# Redesigning a nanobody against a Niabella porin family protein

Target, a Niabella porin family protein: MYIKKLTLAIAAVMSTVMMNAQSGLGIQAGVNFANVAGKDVSGAKLKTGFQVGVNYDLKMSEEFSLQPGLNYLQNGLKATGTFGDNTSSELKLNLPFLQLPILFKYHPEVSDGNKVILAAGPYASYGIGKIKASSGNMSETEDWGNINDGGFKRFDAGVKLIIGYELRNGLSLNLNGDLGLTRAVEDVKAHYSAFGITLGYRFK

Starting nanobody, numbered sequentially: EVQLVESGGGQVETGGSLRLSCQASGSTSSISIWAWFRQRPGKEREFVATIWKILSFKTYGSSVKGRFTISRDNAKSTVYLQMNSLKPEDTAVYYCYAGYDDGGSWGQGTQVTVSS

Predicted structure:
């Protein structure tokens, strides 16, 4: 039942994209700098990861578009300390998410077809795969919500902001800021947060 | 400077339980990592469990995962190791460790003996 509905939805999306391909489709890839921020998580440091995604500009006017997208991004955090024989250690947590942003995009032309990009809107994210924890030469994976004392929540919802510059040929450089508005860990006042730098391309 | 004092060691039969305690004193706010290590007879010191200050994130050595639990009491500056389903192979001197940015401190160790 749900598989048939998903298949029909995918087929409908694919048909629409093929009929309007390259008129609004965009892709992006870049780095992601993630943290878990809040009162109860002092000492957390930024963890570097990557992000990649697709989006589609639904034109509303010459300067405004609605931009749904689908991104893979790595949330997480880093902590440091000394372990055993006075060797420096890092704890890195990698939390892979699939993100669905819906952004209101303002893209005025500023010179010879080049555009400034300002976009903002809500996102919803869902943790996929397993959480990877690594320290030194050791690594292990954990299920969502299964890390001691109330694990990381699989669901995240928040706001996304983008500032960027798009060249006439469709190539762009973008900065994003993501702020989770839901709790990242059960019973802890903490939120997923990230910022990133992406290189984007808009077809046609 | 941090001083660590372990307690709770002793002798127990196979299948039994013990709870080790490690109380820290001194500059305890600088600690980012707490850990337990052990040294079995004739073996090198080996990792048992860690609890990080951040989110109380915990990791365990493969031989003790599922049987041992590390925990912390921030108010008492104390870290615990609950050891369940003990085996003769768990016989060792257990050491508490506290790590900070530019070094770490070790306790003097406490003997755990598991009889068959």
């Amino acid at each position: 039942m749900y598989i048939k509905k998903l298949t029909l939805a995918i087929a409908a999306v694919m048909s629409t994209v093929m009929m309007n391909a390259q008129s609004g489709l965009g892709i992006q890839a870049g780095v992601n700098f993630a943290n878990v921020a809040g009162k109860d998580v002092s000492g957390a440091k930024l963890k570097t990861g990557f992000q990649v995604g697709v989006n589609y500009d639904l034109k509303m006017s010459e300067e405004f578009s609605l931009q749904p997208g689908l991104n893979y991004l790595q949330n997480g955090l880093k902590a440091t300390g000394t372990f055993g024989d006075n060797t420096s250690s890092e704890l890195k947590l990698n939390l892979p998410f699939l993100q669905l942003p819906i952004l209101f995009k303002y893209h005025p032309e500023v010179s010879d077809g080049n555009k400034v990009i300002l976009a903002a809107g809500p996102y919803a994210s869902y943790g996929i795969g397993k959480i990877k924890a690594s320290s030194g030469n050791m690594s292990e994976t954990e299920d969502w919500g299964n890390i001691n004392d109330g694990g990381f929540k699989r669901f995240d919802a928040g706001v996304k902001l983008i500032i960027g510059y798009e060249l006439r040929n469709g190539l762009s450089l973008n900065l994003n800021g993501d702020l989770g508005l839901t709790r990242a860990v059960e019973d802890v006042k903490a939120h997923y947060s990230a910022f990133g730098i992406t290189l984007g391309y808009r077809f046609k | 400077e941090v001083q660590l004092v372990e307690s709770g060691g002793g002798q127990v039969e196979t299948g039994g339980s013990l709870r080790l305690s490690c109380q820290a004193s001194g500059s305890t706010s600088s600690i980012s990592i707490w850990a337990w290590f052990r040294q079995r007879p004739g073996k090198e010191r080996e990792f048992v469990a860690t609890i990080w200050k951040i989110l109380s994130f915990k990791t365990y050595g493969s031989s003790v995962k599922g049987r041992f639990t590390i925990s912390r009491d921030n108010a008492k500056s104390t870290v615990y190791l609950q050891m369940n389903s003990l085996k003769p192979e768990d016989t060792a001197v257990y050491y508490c460790y506290a790590g900070y940015d530019d070094g770490g401190s070790w306790g003097q160790g406490t003997q755990v003996t598991v009889s068959s």

All structures and binding outcomes here are computed, not measured.

## F57N/G103L

Q: The binder's Phe57 (CDR2) rests on target Leu91, Leu93 and Ala133, and its Gly103 (CDR3) backbone hydrogen-bonds to target Thr82. What does F57N/G103L do?

A: The variant underperforms in silico, with no reliable binding pose. Asparagine probably covers that hydrophobic patch poorly, though Leu103 may share the blame.

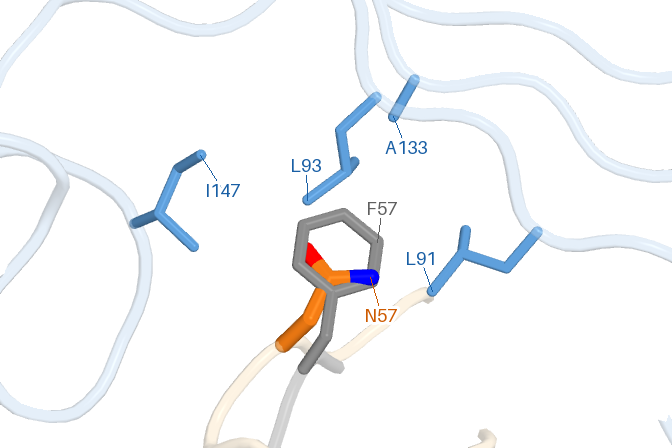
F57N overlaid near Leu91, Leu93 and Ala133, with old side chains gray, new ones orange and target residues blue. These views use one predicted model apiece and draw its polar contacts as dashes; the text counts only contacts that most of the models share.

## I33R/W52F/L55F/Y100W

Q: Binder Ile33 (CDR1) meets target Gly81 and Phe83, Trp52 (CDR2) meets Ala79, Thr80, Glu90 and Leu91, and Leu55 (CDR2) meets Val41 and Phe152. The binder's Tyr100 (CDR3) backbone bonds to Thr82. How does I33R/W52F/L55F/Y100W fare?

A: It is expected to be a weaker binder, and its placement is uncertain. Arginine's charge beside target Phe83 is one possible cause.

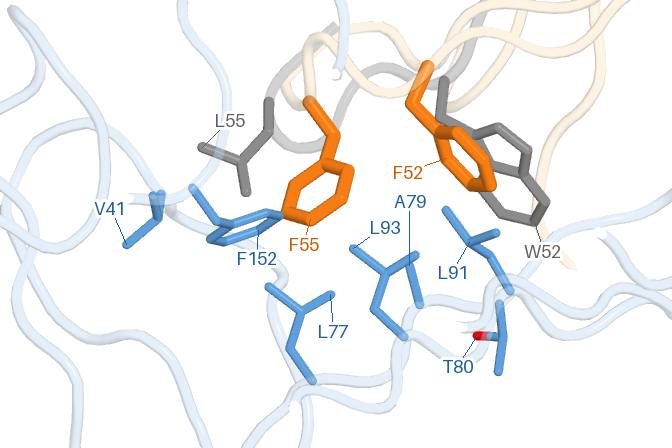
L55F and W52F overlaid near Val41, Ala79, Leu91 and Phe152.

## I33V/L55I/S56N/F57W

Q: Binder Ile33, Leu55 and Phe57 make the hydrophobic contacts above, while Ser56 (CDR2) grazes target Asp149. What follows from I33V/L55I/S56N/F57W?

A: The modelled interface improves, and this becomes the baseline. The pose shifts: binder Trp57 spreads across target Leu91, Ala133, Ser134 and Ser135 and hydrogen-bonds to Glu140, Ile55 meets Leu93 and Phe152, and Ser29 (CDR1) bonds to Ser42. The broad indole plausibly helps, but no change is isolated.

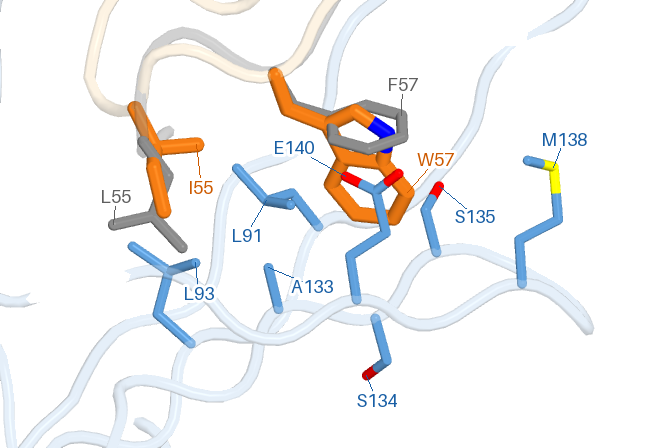
F57W and L55I overlaid near Leu91, Leu93, Ala133 and Glu140.

## I55L/G103R

Q: Binder Ile55 touches target Leu93 and Phe152, and binder Gly103 bonds to Thr82. What about I55L/G103R?

A: The pair is predicted to be severely damaging, leaving no dependable pose. Leucine is a mild substitution, so a bulky arginine beside target Thr82 seems the likelier cause.

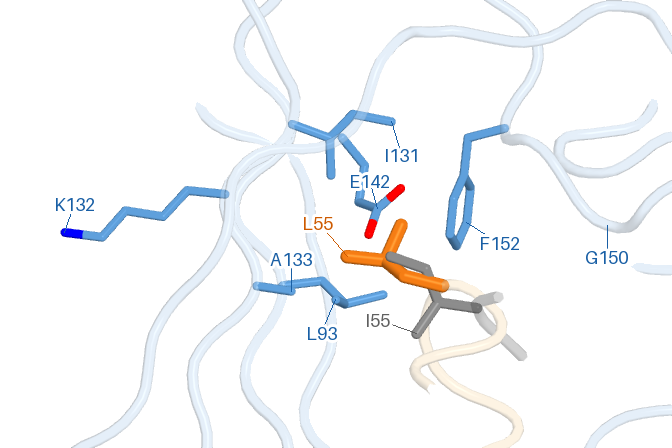
I55L overlaid near Leu93 and Phe152.

## V33I/W57F

Q: Binder Val33 touches target Gly81 and Phe83, and binder Trp57 bonds to Glu140. What happens when V33I/W57F restores the starting residues?

A: The modelled interface deteriorates. Binder Ile33 keeps valine's contacts, but Phe57 loses target Ser134 and, lacking an indole NH, the Glu140 bond. Binder Ser29 also releases Ser42. Losing tryptophan probably matters most.

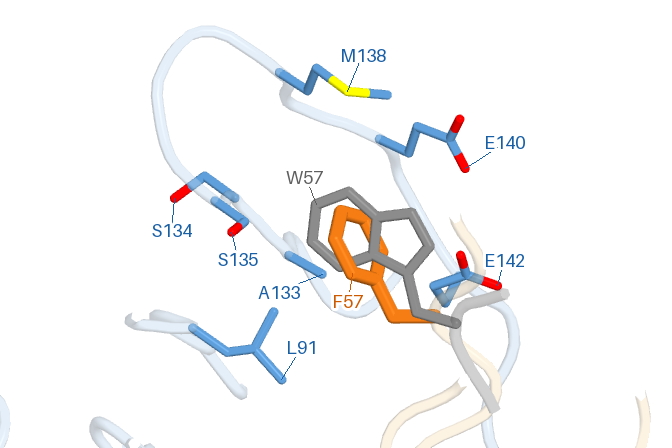
W57F beside Leu91, Ala133, Ser134 and Glu140.

## V33F/I55L/N56S/W57F

Q: Alongside binder Val33, Ile55 and Trp57, Asn56 brushes target Glu142 and Asp149. How does V33F/I55L/N56S/W57F compare?

A: It underperforms in silico. Binder Phe33 adds target Thr82, Leu55 keeps isoleucine's partners, and Ser56 makes no consistent contact. Binder Phe57 again covers less surface and lacks the Glu140 bond, a likely cost.

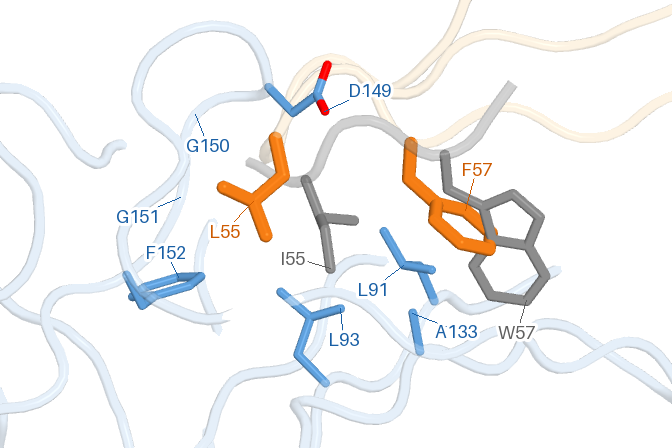
W57F and I55L beside Leu91, Leu93, Ala133 and Phe152.

## I55R/Y97F

Q: Binder Ile55 lies against target Leu93 and Phe152. Binder Tyr97 (CDR3) covers Thr82, Phe83 and Gly84, hydrogen-bonding to that stretch's backbone. What does I55R/Y97F bring?

A: A far weaker binder is expected, and no trustworthy pose emerges. Either charge in a hydrophobic site or the missing tyrosine hydroxyl could be responsible.

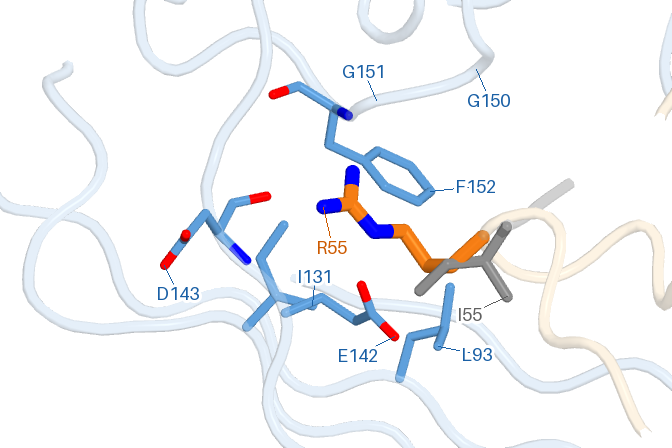
I55R overlaid near Leu93, Ile131 and Phe152.

## S30D/Y100S

Q: Binder Ser30 (CDR1) skims target Ser42, and binder Tyr100 holds Thr82 through its backbone. What is the effect of S30D/Y100S?

A: The pair is predicted to be tolerated, without displacing the baseline. Binder Ser100 keeps the backbone bonds, suggesting the ring is dispensable. Binder Asp30 bonds to target Ser42, perhaps offsetting the loss of binder Asp101's salt bridge with Lys45.

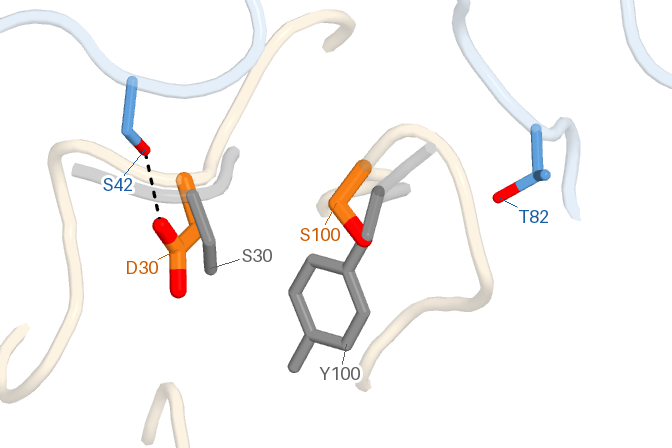
Y100S and S30D beside Thr82 and Ser42.

## V33Y/I55L

Q: Binder Val33 sits against target Gly81 and Phe83, and Ile55 against Leu93 and Phe152. Where does V33Y/I55L lead?

A: It is predicted to destabilize the complex greatly, and the pose becomes unreliable. Binder Phe33 and Leu55 fitted together earlier, so tyrosine's hydroxyl is suspect, though that variant also differed elsewhere.

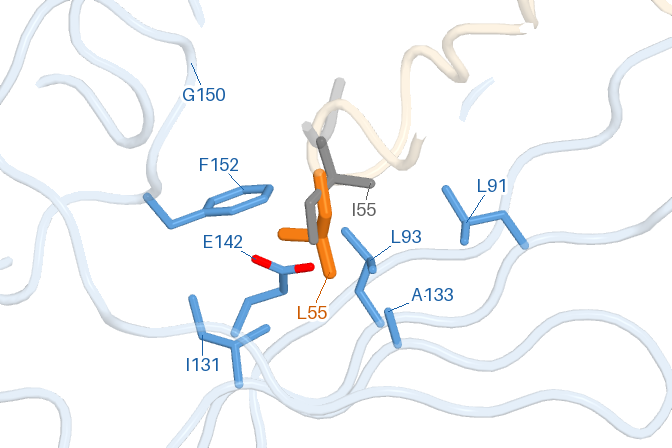
I55L overlaid near Leu91, Leu93 and Phe152.

## S29A/S30A

Q: Binder Ser29 bonds to target Ser42 through both backbone and side chain, while Ser30 hardly reaches it. What comes of S29A/S30A?

A: The modelled interface is essentially unchanged, and the baseline stays. Binder Ala29 retains the backbone bonds and touches target Asp40 and Val41, so the hydroxyls appear optional.

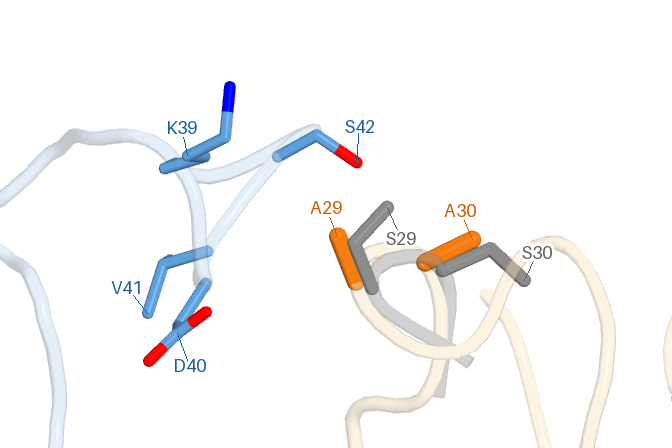
S29A and S30A beside Asp40, Val41 and Ser42.

## S32N/I54F

Q: Binder Ser32 (CDR1) bonds to the backbone of target Thr80, and binder Ile54 (CDR2) touches Leu77. How does S32N/I54F do?

A: It outperforms in silico and becomes the baseline. Binder Asn32 bridges the backbones of target Gly43 and Thr80, while Phe54 reaches Val41, Leu77 and Ala79. Both larger side chains span a target loop and strand, so either may help.

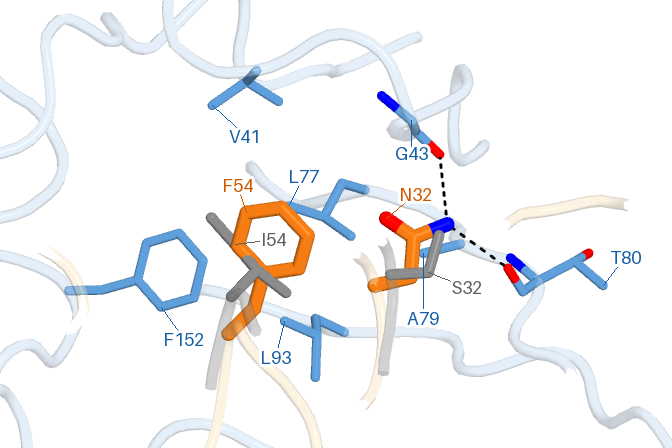
I54F and S32N beside Val41, Gly43, Leu77, Ala79 and Thr80.

## D101E/G103S

Q: Binder Asp101 (CDR3) forms a salt bridge with target Lys45, and binder Gly103 bonds to Thr82. What does D101E/G103S do?

A: The pair is predicted to be advantageous and is carried forward. Both interactions survive, and binder Glu101 also leans on target Thr80. Its extra reach may explain the gain, although Ser103 could contribute.

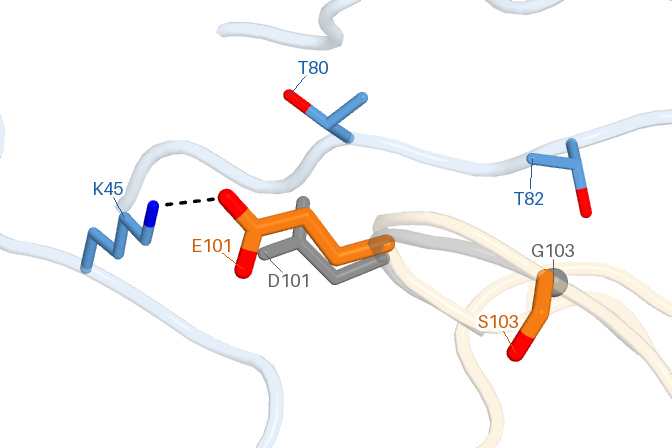
D101E and G103S beside Lys45, Thr80 and Thr82.

## Y97L/D102E

Q: Binder Tyr97 bonds to target Thr82 and covers it along with Phe83 and Gly84. Binder Asp102 (CDR3) only grazes Thr82. What follows from Y97L/D102E?

A: The modelled interface deteriorates sharply. Binder Leu97 retains only target Phe83, while Glu102 stays peripheral. Losing tyrosine's ring and hydroxyl is the probable cause.

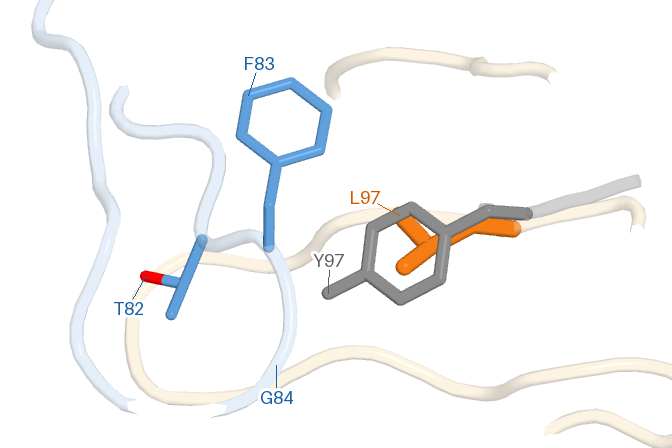
Y97L beside Thr82, Phe83 and Gly84.

## S30G/F54H

Q: The binder's Ser30 backbone bonds to target Ser42, and its Phe54 now contacts Val41, Ala44, Leu77, Ala79 and Leu91. What about S30G/F54H?

A: This is expected to be a weaker binder. Binder Gly30 keeps its bond, but His54 touches only target Leu77. The smaller, more polar ring probably fills this hydrophobic site poorly.

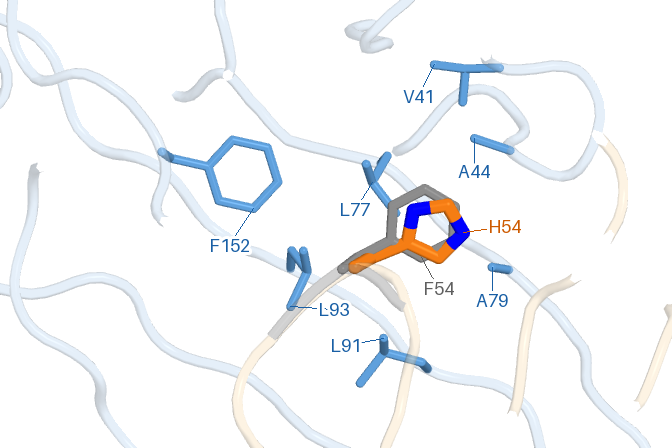
F54H beside Val41, Ala44, Leu77, Ala79 and Leu91.

## K53F/F54Y

Q: Binder Lys53 (CDR2) bonds to the backbone of target Asp40, and binder Phe54 occupies the site around Leu77. How does K53F/F54Y fare?

A: It is predicted to stabilize the complex and becomes the baseline. Binder Phe53 trades the bond for contact with target Val41. Binder Tyr54 keeps phenylalanine's partners, adds Phe152 and hydrogen-bonds to the Ala44 backbone. Added hydrophobic contact and that bond may both contribute.

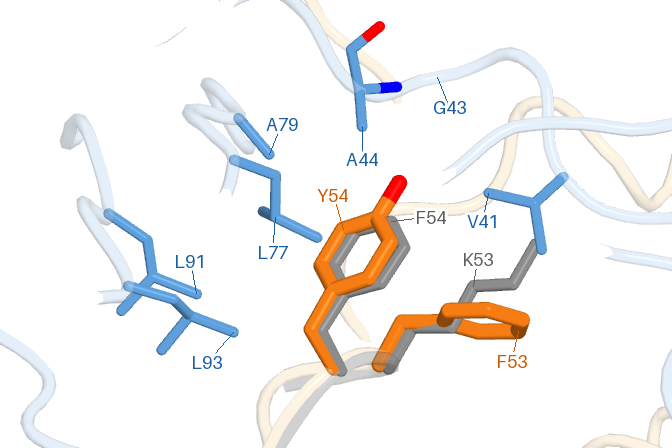
F54Y and K53F beside Val41, Ala44, Leu77 and Ala79.

## What this target wants

The best design carries I33V/L55I/S56N/F57W, S32N, D101E/G103S and K53F, plus tyrosine at 54, and is predicted to bind far more strongly than the start: EVQLVESGGGQVETGGSLRLSCQASGSTSSINVWAWFRQRPGKEREFVATIWFYINWKTYGSSVKGRFTISRDNAKSTVYLQMNSLKPEDTAVYYCYAGYEDSGSWGQGTQVTVSS

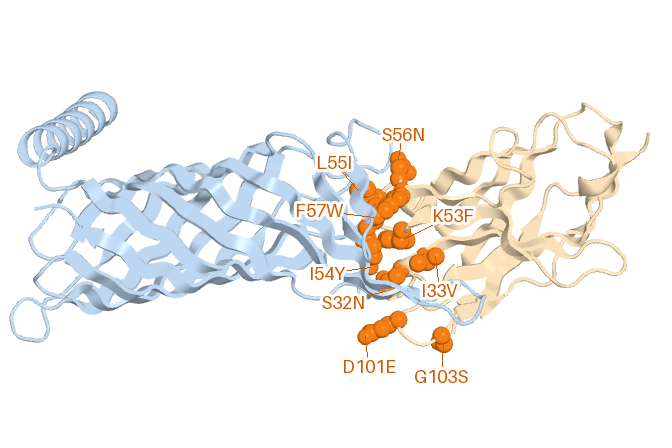
The final complex, with the target pale blue, the binder pale orange and changed side chains as orange spheres.

The predictions favor large aromatics at the binder's main anchors: Tyr54 among target Val41, Ala44, Leu77 and Ala79, Trp57 across Leu91, Ala133 and Glu140, and Tyr97 over Thr82, Phe83 and Gly84. Hydrophobic binder residues Val33, Trp52, Phe53 and Ile55 surround them.

Favored polar contacts link binder Asn32 to the target Gly43 and Thr80 backbones, and binder Glu101 to Lys45. Binder positions 29, 30 and 100 work mainly through their backbones and accept small side chains.

The predictions argue against smaller side chains at binder 54, 57 and 97, arginine at 33 or 55, tyrosine at 33, and bulk at 103. Every variant combines changes, so these individual preferences remain inferences.